Engineering a nanobody against the nucleoid-associated protein Desgi_0110

The target is Desgi_0110, a nucleoid-associated protein from Eubacteriales. Its sequence, which may represent a single domain, is: MMNNMGNFMPLVQELQEQLKKMTVKVSAGEGAVQIVMNGNQEVVQLHFKPESVQDPARLAQLTTEAFNEGMRESKKMVREQLSKLTGGLAIPTVPGLI

The binder is a 121-residue nanobody, which starts as: QVQLVESGGGLVQAGGSLRLSCAASGRTAGILGMGWFRQAPGKEREFVAVVRVGSGRTDYAHSVKGRFTISRDNAKNTVYLQMNSLKPEDTAVYYCAVLQIPSLLDLETYWGQGTQVTVSS

Computed backbone of the complex, before any changes:
């Protein structure tokens, strides 16, 4: 039953919306690859410098680096937001979780 | 597990007041919101009031707005429901509930055992 959580659903929806709107921007290769990632760990934008596409192997390496950094920064951002929403209590980081 | 204990229920005449309390204990980290629900005989459990832990923002069911006030004591993980101008239709078992993130993969609602409120005409 959707209202088994009662009207906690607005709080859940607010959290989901906040995480989608929150972003981090990361880069690799002195800006050769730039990624914007949201709190749901979705890539919102990916940009390459035009000259970077001339070396596909290096571009792939830099994109991998930027993606992994984006994942770390997104998780950090989400932890900080959840700390605010729970009144300052830290939620422990556990490997394999956000 | 978080554990919730309600208190403050009882019998009161119409127009009277009661104050319910709910103390959260045990694993209390990650609570996003605390609230009150109620269930009258033969009816489904319904929302009464909620307070958001971080912002303190509150919401109420239309039927209780202006008569009931939810509040929270941050230091004690305790939520209160001040019920004024009580009507016989407020008669119900009142349940405390919390919305919690016990881990980042999970959102859970936890319930107390309930406290009876009876409003006589």
């Amino acid at each position: 039953m959707m209202n088994n959580m009662g009207n906690f659903m607005p709080l859940v929806q607010e959290l989901q919306e906040q995480l989608k709107k929150m972003t981090v921007k990361v880069s690799a290769g002195e800006g050769a690859v730039q990624i914007v990632m949201n709190g749901n760990q979705e890539v919102v934008q990916l940009h390459f410098k035009p000259e970077s596409v001339q070396d596909p192997a290096r571009l792939a390496q830099l994109t991998t680096e930027a993606f992994n950094e984006g994942m770390r920064e997104s998780k950090k951002m989400v932890r900080e937001q959840l700390s605010k929403l729970t009144g300052g209590l830290a939620i422990p980081t556990v490997p394999g979780l956000i | 597990q978080v554990q919730l204990v309600e208190s403050g229920g009882g019998l009161v005449q119409a127009g009277g007041s009661l104050r319910l309390s709910c103390a959260a204990s045990g694993r209390t980290a990650g609570i996003l919101g605390m609230g009150w629900f109620r269930q009258a005989p033969g009816k489904e459990r319904e929302f009464v009031a909620v307070v958001r832990v971080g912002s303190g923002r509150t919401d109420y069911a239309h039927s209780v707005k202006g008569r009931f006030t939810i509040s929270r004591d941050n230091a004690k993980n305790t939520v209160y429901l001040q019920m004024n101008s009580l009507k016989p239709e407020d008669t119900a078992v009142y349940y405390c509930a919390v919305l919690q993130i016990p881990s980042l993969l999970d959102l859970e609602t936890y319930w107390g055992q309930g406290t009876q409120v009876t409003v006589s005409s």

Numbering is sequential along each chain and follows no antibody scheme. The site on the target is largely hydrophobic, comprising an N-terminal loop that carries F8, a helical stretch with L11, V12, E14 and L15, and another with L82, L85 and T86. The nanobody meets it with framework residues and all three binding loops, CDR1, CDR2 and CDR3.

All structures, and all verdicts on whether binding rises, falls or holds, are computed rather than measured. Each mutant is made from and compared with the current lead, initially the starting design.

Mutant 1. The G30Y+R52S+V53F+L99I variant should bind the target about as well as the current lead. In a shifted pose, binder Y30 packs against target L82, T86 and A90, where glycine offered little. However, binder position 52 loses its salt bridge to target E14, and I99 retains target F8 but loses L11 and V12. Gains and losses plausibly cancel, and the swaps are not kept.

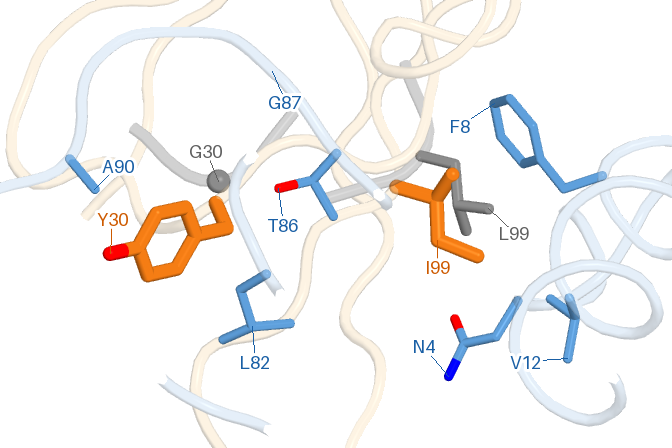
L99I and G30Y near target F8, V12, L82 and T86, with old side chains gray, new ones orange and target residues blue. Throughout, dashed lines are the polar contacts of just the one model drawn; a bond that most other predictions lack is treated as absent in the text.

Mutant 2. Following V50W+R52M+G54V+T109I, the binder is predicted to bind far more weakly. In the lead, V50 and T109 lie against target F8, R52 pairs with target E14, and G54 makes a backbone hydrogen bond to target L85. The mutant yields no reliable pose, so crowding around F8 and loss of the charge pair are only possible explanations.

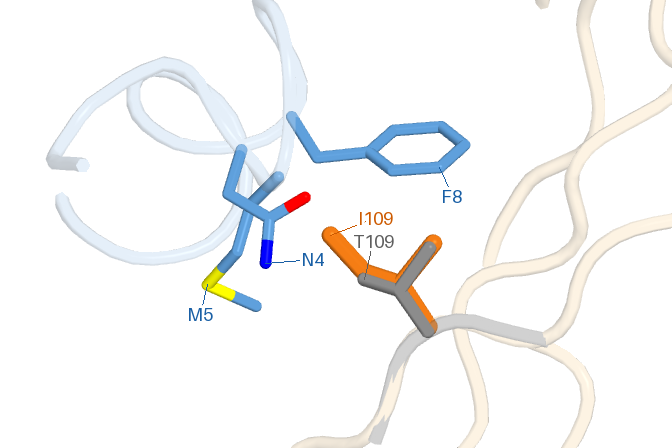
T109I beside target N4, M5 and F8, with the mutant laid onto the earlier pose.

Mutant 3. With R57K, computed binding comes out about equal to that of the current lead. This CDR2 arginine forms a salt bridge with target E14, whereas lysine finds no lasting contact. The bridge seems dispensable, perhaps because binder R52 also pairs with E14. The lead retains arginine.

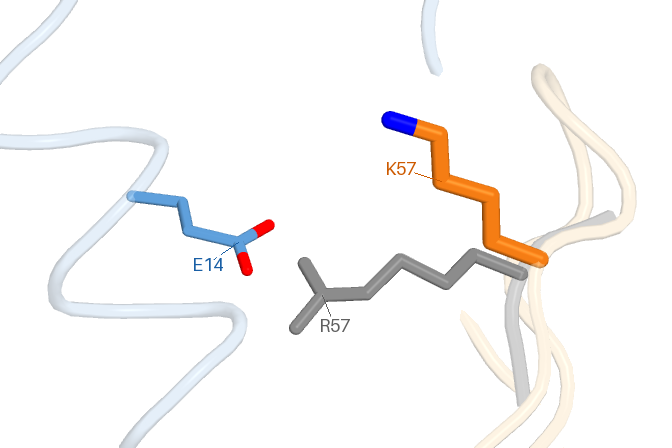
R57K beside target E14.

Mutant 4. The L99F variant is predicted to lose much of its affinity. Binder L99, in CDR3, fits against target F8, L11 and V12, but with phenylalanine the binder cannot be placed with confidence. Both side chains are hydrophobic, so the likely difficulty is the size and rigidity of the ring.

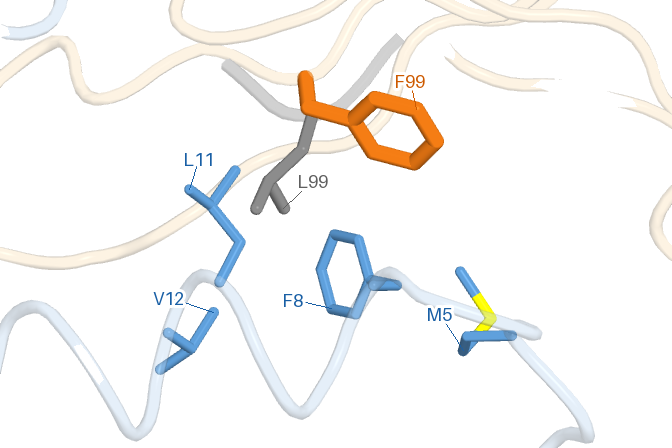
L99F among target M5, F8, L11 and V12.

Mutant 5. The L32G+G33R+R52Y+V53R variant should bind much less tightly than the current lead. The swaps remove the leucine resting on target L85 and T86, give up a salt bridge to target E14, and put arginines beside target F8, L11 and T86. No dependable pose emerges. Burying charge on this greasy surface may be costly, though no single swap can be blamed.

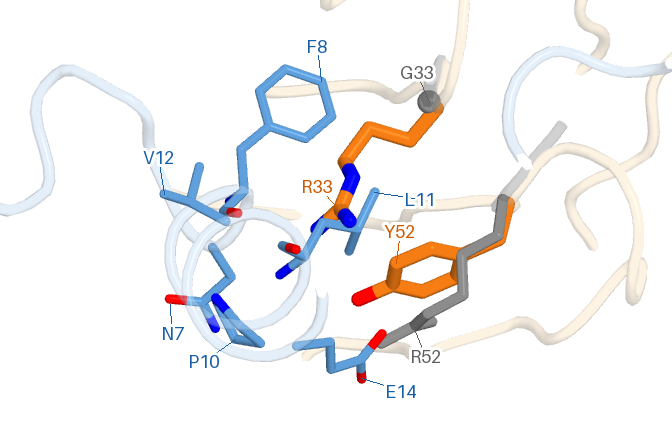
G33R and R52Y near target F8, L11 and E14, with the mutant laid onto the earlier pose.

Mutant 6. Following L99Y, the binder is expected to bind far more weakly. Tyrosine replaces the leucine that contacts target F8, L11 and V12, and the model again finds no convincing arrangement. Together with the phenylalanine result, this suggests a space too tight for an aromatic ring.

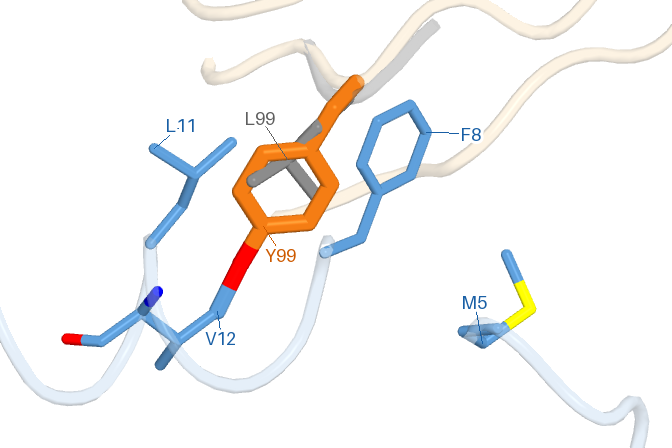
L99Y among target M5, F8, L11 and V12.

Mutant 7. With L32Y, predicted binding comes out stronger than for the current lead. Leucine at this CDR1 position contacts target L85 and T86; tyrosine keeps both and also reaches target L11 and L15. The larger side chain probably helps by spanning the two helical stretches. Elsewhere, framework R45 and F47 gain contacts with the target's N-terminal loop, while binder V50 loses target L11. This mutant becomes the current lead.

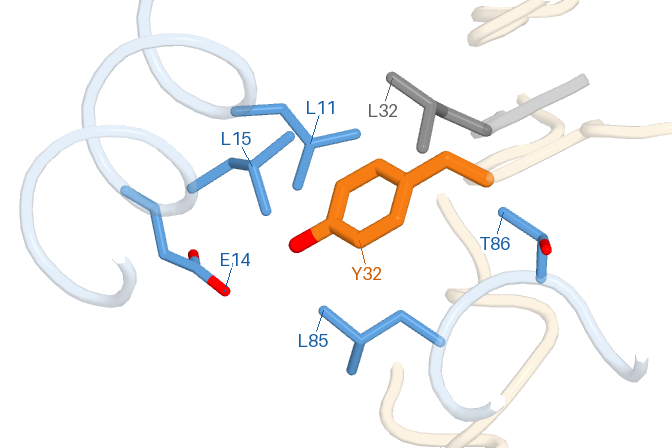
L32Y among target L11, L15, L85 and T86.

Mutant 8. The Y32S+D59L variant suffers a large loss of predicted affinity. In the lead, Y32 spans target L11, L15, L85 and T86, and D59 in CDR2 rests against target M2. Serine is presumably too short to replace the ring, but the pose is uncertain and D59L may also contribute.

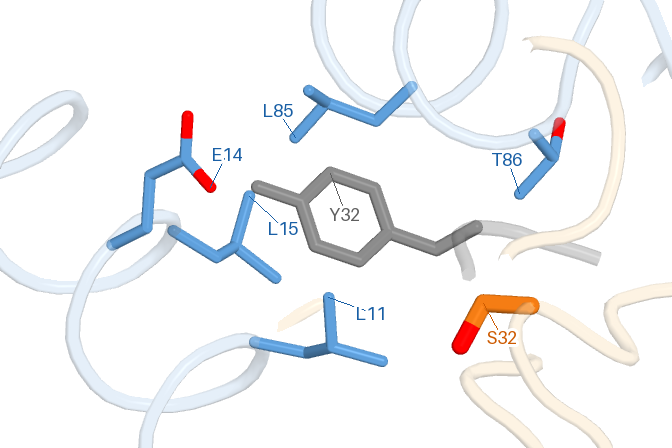
Y32S among target L11, L15, L85 and T86.

Mutant 9. The L105Y+T109S variant should bind about as well as the current lead. In CDR3, L105 has no stable partner, whereas Y105 lies against target V78 and hydrogen-bonds to the backbone of target G39. Binder S109 still meets target F8. Framework contacts with target M2 and G6 are lost, possibly offsetting the gain, and the lead is unchanged.

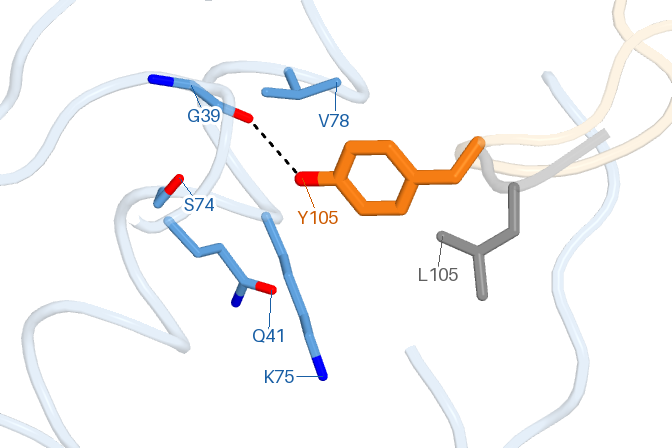
L105Y near target G39, K75 and V78.

Mutant 10. Following G30S+I31L+Y32E+V98T, the binder is predicted to bind much more weakly. Binder G30, I31 and V98 only graze the target, whereas Y32 sits among three target leucines. A charged glutamate would suit those neighbors poorly, although four simultaneous swaps and no trustworthy pose leave this an inference.

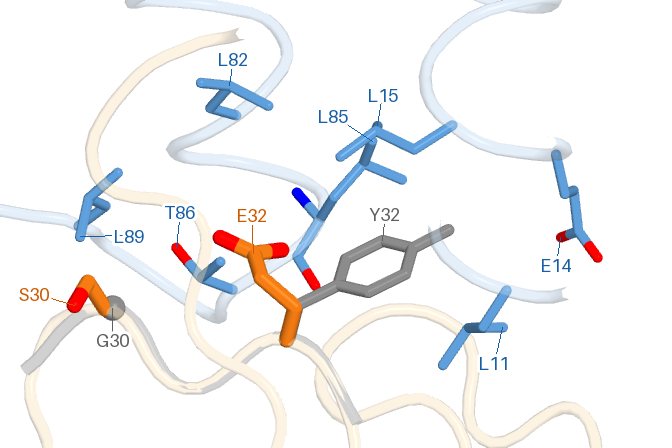
Y32E and G30S near target L11, L15, L85 and T86, with the mutant laid onto the earlier pose.

Mutant 11. With G33A+L105Y, modelled binding comes out stronger than for the current lead. Binder Y105 gains packing against target V78, while A33, like the glycine before it, only brushes target F8 and L11. Binder R52 loses its contact with target L11. Alanine might stiffen CDR1 beside Y32, but this comparison cannot divide the credit. Both swaps are carried forward.

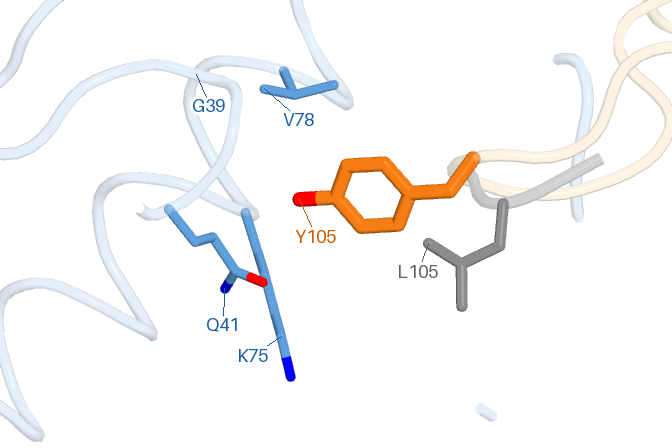
L105Y near target G39, Q41, K75 and V78.

Mutant 12. The T109S variant is predicted to keep its affinity. Contact between binder position 109 and target F8 thins, and binder V50 loses F8 too, apparently at little cost. The swap is not retained. This mutant differs from mutant 9 only by G33A, yet matches a better lead, which indirectly suggests that the alanine helps.

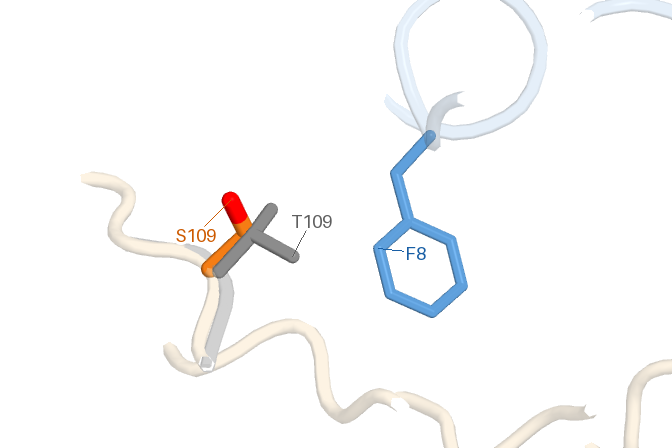
T109S beside target F8.

Mutant 13. The S103R variant should bind about as tightly as the current lead. This CDR3 serine skims target I91, and arginine extends to target P92 and I98 without packing firmly on any of them. The position appears peripheral, and the lead keeps serine.

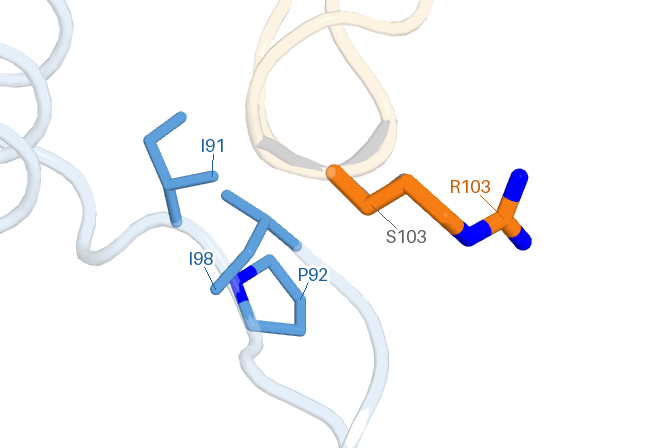
S103R near target I91, P92 and I98.

Mutant 14. Following V53I+G54S+I101L+L104G, the binder is expected to bind far more weakly. Binder L104, which in the current lead lies against target K75, V78 and R79, loses that packing as glycine. Binder S54 exchanges the backbone hydrogen bond to target L85 for one to target K84, while still touching L85. Binder I53 has no steady partner, and L101 retains target L82. Stripping a side chain from CDR3 and making the loop more flexible is a plausible cause, but is not isolated.

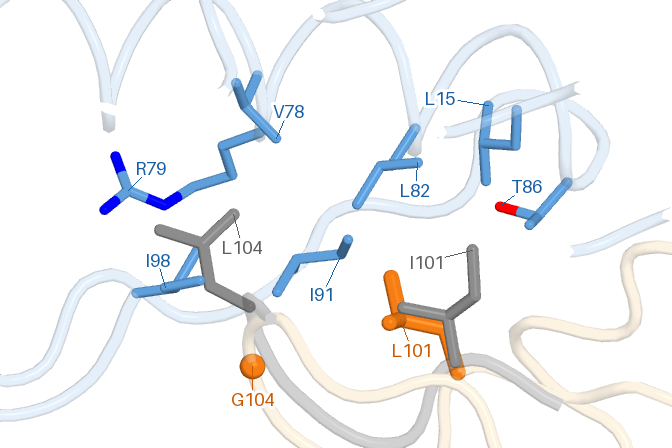
L104G and I101L near target V78, R79, L82 and I98.

Mutant 15. With L99I+L104E, computed binding comes out weaker than for the current lead. Binder I99 holds target F8 and L11 but loses V12, and binder T109 slips off F8. Binder E104 makes no lasting contact, even though the leucine it replaces lies near the target's positive K75 and R79. Lost hydrophobic packing at either position could explain the decline.

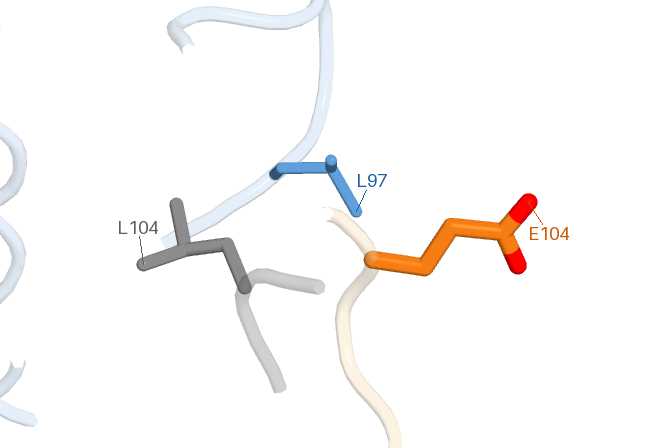
L104E near target L97, with the old binder laid onto the new pose.

Mutant 16. The R52W+T109G variant is predicted to lose a great deal of affinity. Tryptophan cannot reproduce the salt bridge from binder R52 to target E14, and glycine at binder position 109 leaves no side chain against target F8. Without a reliable pose, neither loss can be distinguished from crowding by the new ring.

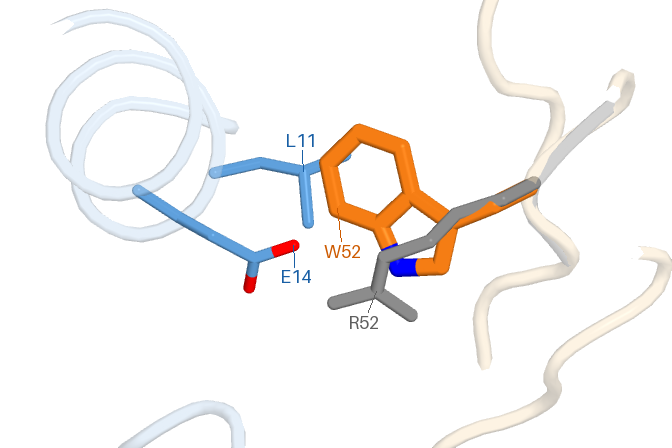
R52W near target L11 and E14, with the mutant laid onto the earlier pose.

Mutant 17. The I101V+P102T+L107S+T109S variant should bind more tightly than the current lead. Binder V101 keeps target L82 and adds L15, while binder T102, S107 and S109 touch the target only lightly, the last two giving up firmer packing on target V12 and F8. The unchanged binder L104 leaves target K75 and V78 for Q16 and L19, and its backbone hydrogen-bonds to Q16. Removing a proline and trimming side chains may let CDR3 settle against this helix. All four swaps are carried forward, with the credit shared.

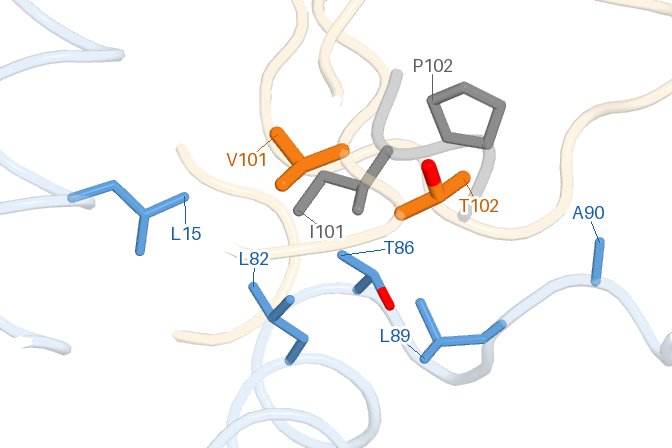
I101V and P102T near target L15, L82 and L89.

Mutant 18. Following G35K+D59N, the binder is predicted to bind more weakly. Where glycine hardly reaches target F8, binder K35 contacts F8 and L11 and hydrogen-bonds to the backbone of target N7. However, the pose shifts: binder F37 loses target F8, binder R45 its hydrogen bond to target G6, and binder F47 and N59 lose target M2. The long lysine may displace the target's loop from the framework. Neither swap is kept.

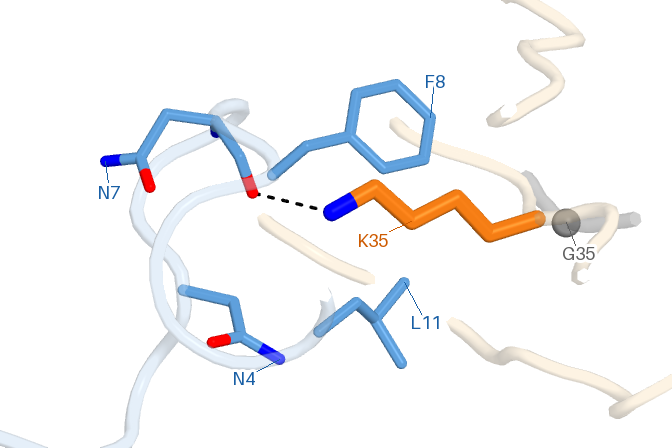
G35K among target N4, N7, F8 and L11.

The best design is mutant 17, which carries L32Y+G33A+I101V+P102T+L105Y+L107S+T109S. Its interface is modelled with confidence, and it is predicted to bind far better than the starting nanobody.

Its sequence is: QVQLVESGGGLVQAGGSLRLSCAASGRTAGIYAMGWFRQAPGKEREFVAVVRVGSGRTDYAHSVKGRFTISRDNAKNTVYLQMNSLKPEDTAVYYCAVLQVTSLYDSESYWGQGTQVTVSS

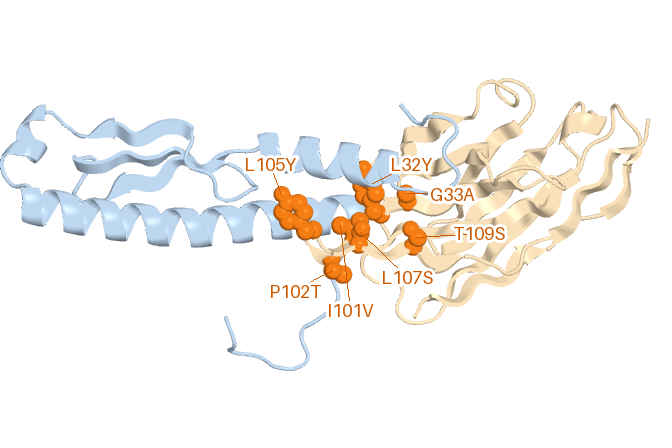
The final complex, with the target pale blue, the binder pale orange and side chains that differ from the start as orange spheres.

The predictions favor a binder that covers the target's hydrophobic surface with closely fitted side chains. Binder position 32 is best served by tyrosine, spanning target L11, L15 and L85, with a small alanine beside it. Position 99 favors leucine against target F8, L11 and V12, while binder F37, V50 and A97 further enclose F8. Framework R45, E46 and F47 hold the target's N-terminal loop with hydrogen bonds.

Around this core, the favored CDR3 places a compact V101 against target L15 and L82, and a hydrophobic L104 against target Q16 and L19. In the final model, binder Y105 hydrogen-bonds to target K20 and N40. Binder G30 and G54 make backbone hydrogen bonds to target G88 and L85, and binder R52 and R57 supply positive charge to target E14, although the second bridge appears optional. Binder positions 103 and 109 tolerate arginine and serine, respectively.

The predictions most clearly disfavor aromatic rings at binder position 99. Less certainly, because the swaps come in groups, they also disfavor small or charged residues at 32, long positive side chains at 33 and 35, bulky neutral replacements for R52, and glycine or glutamate at 104.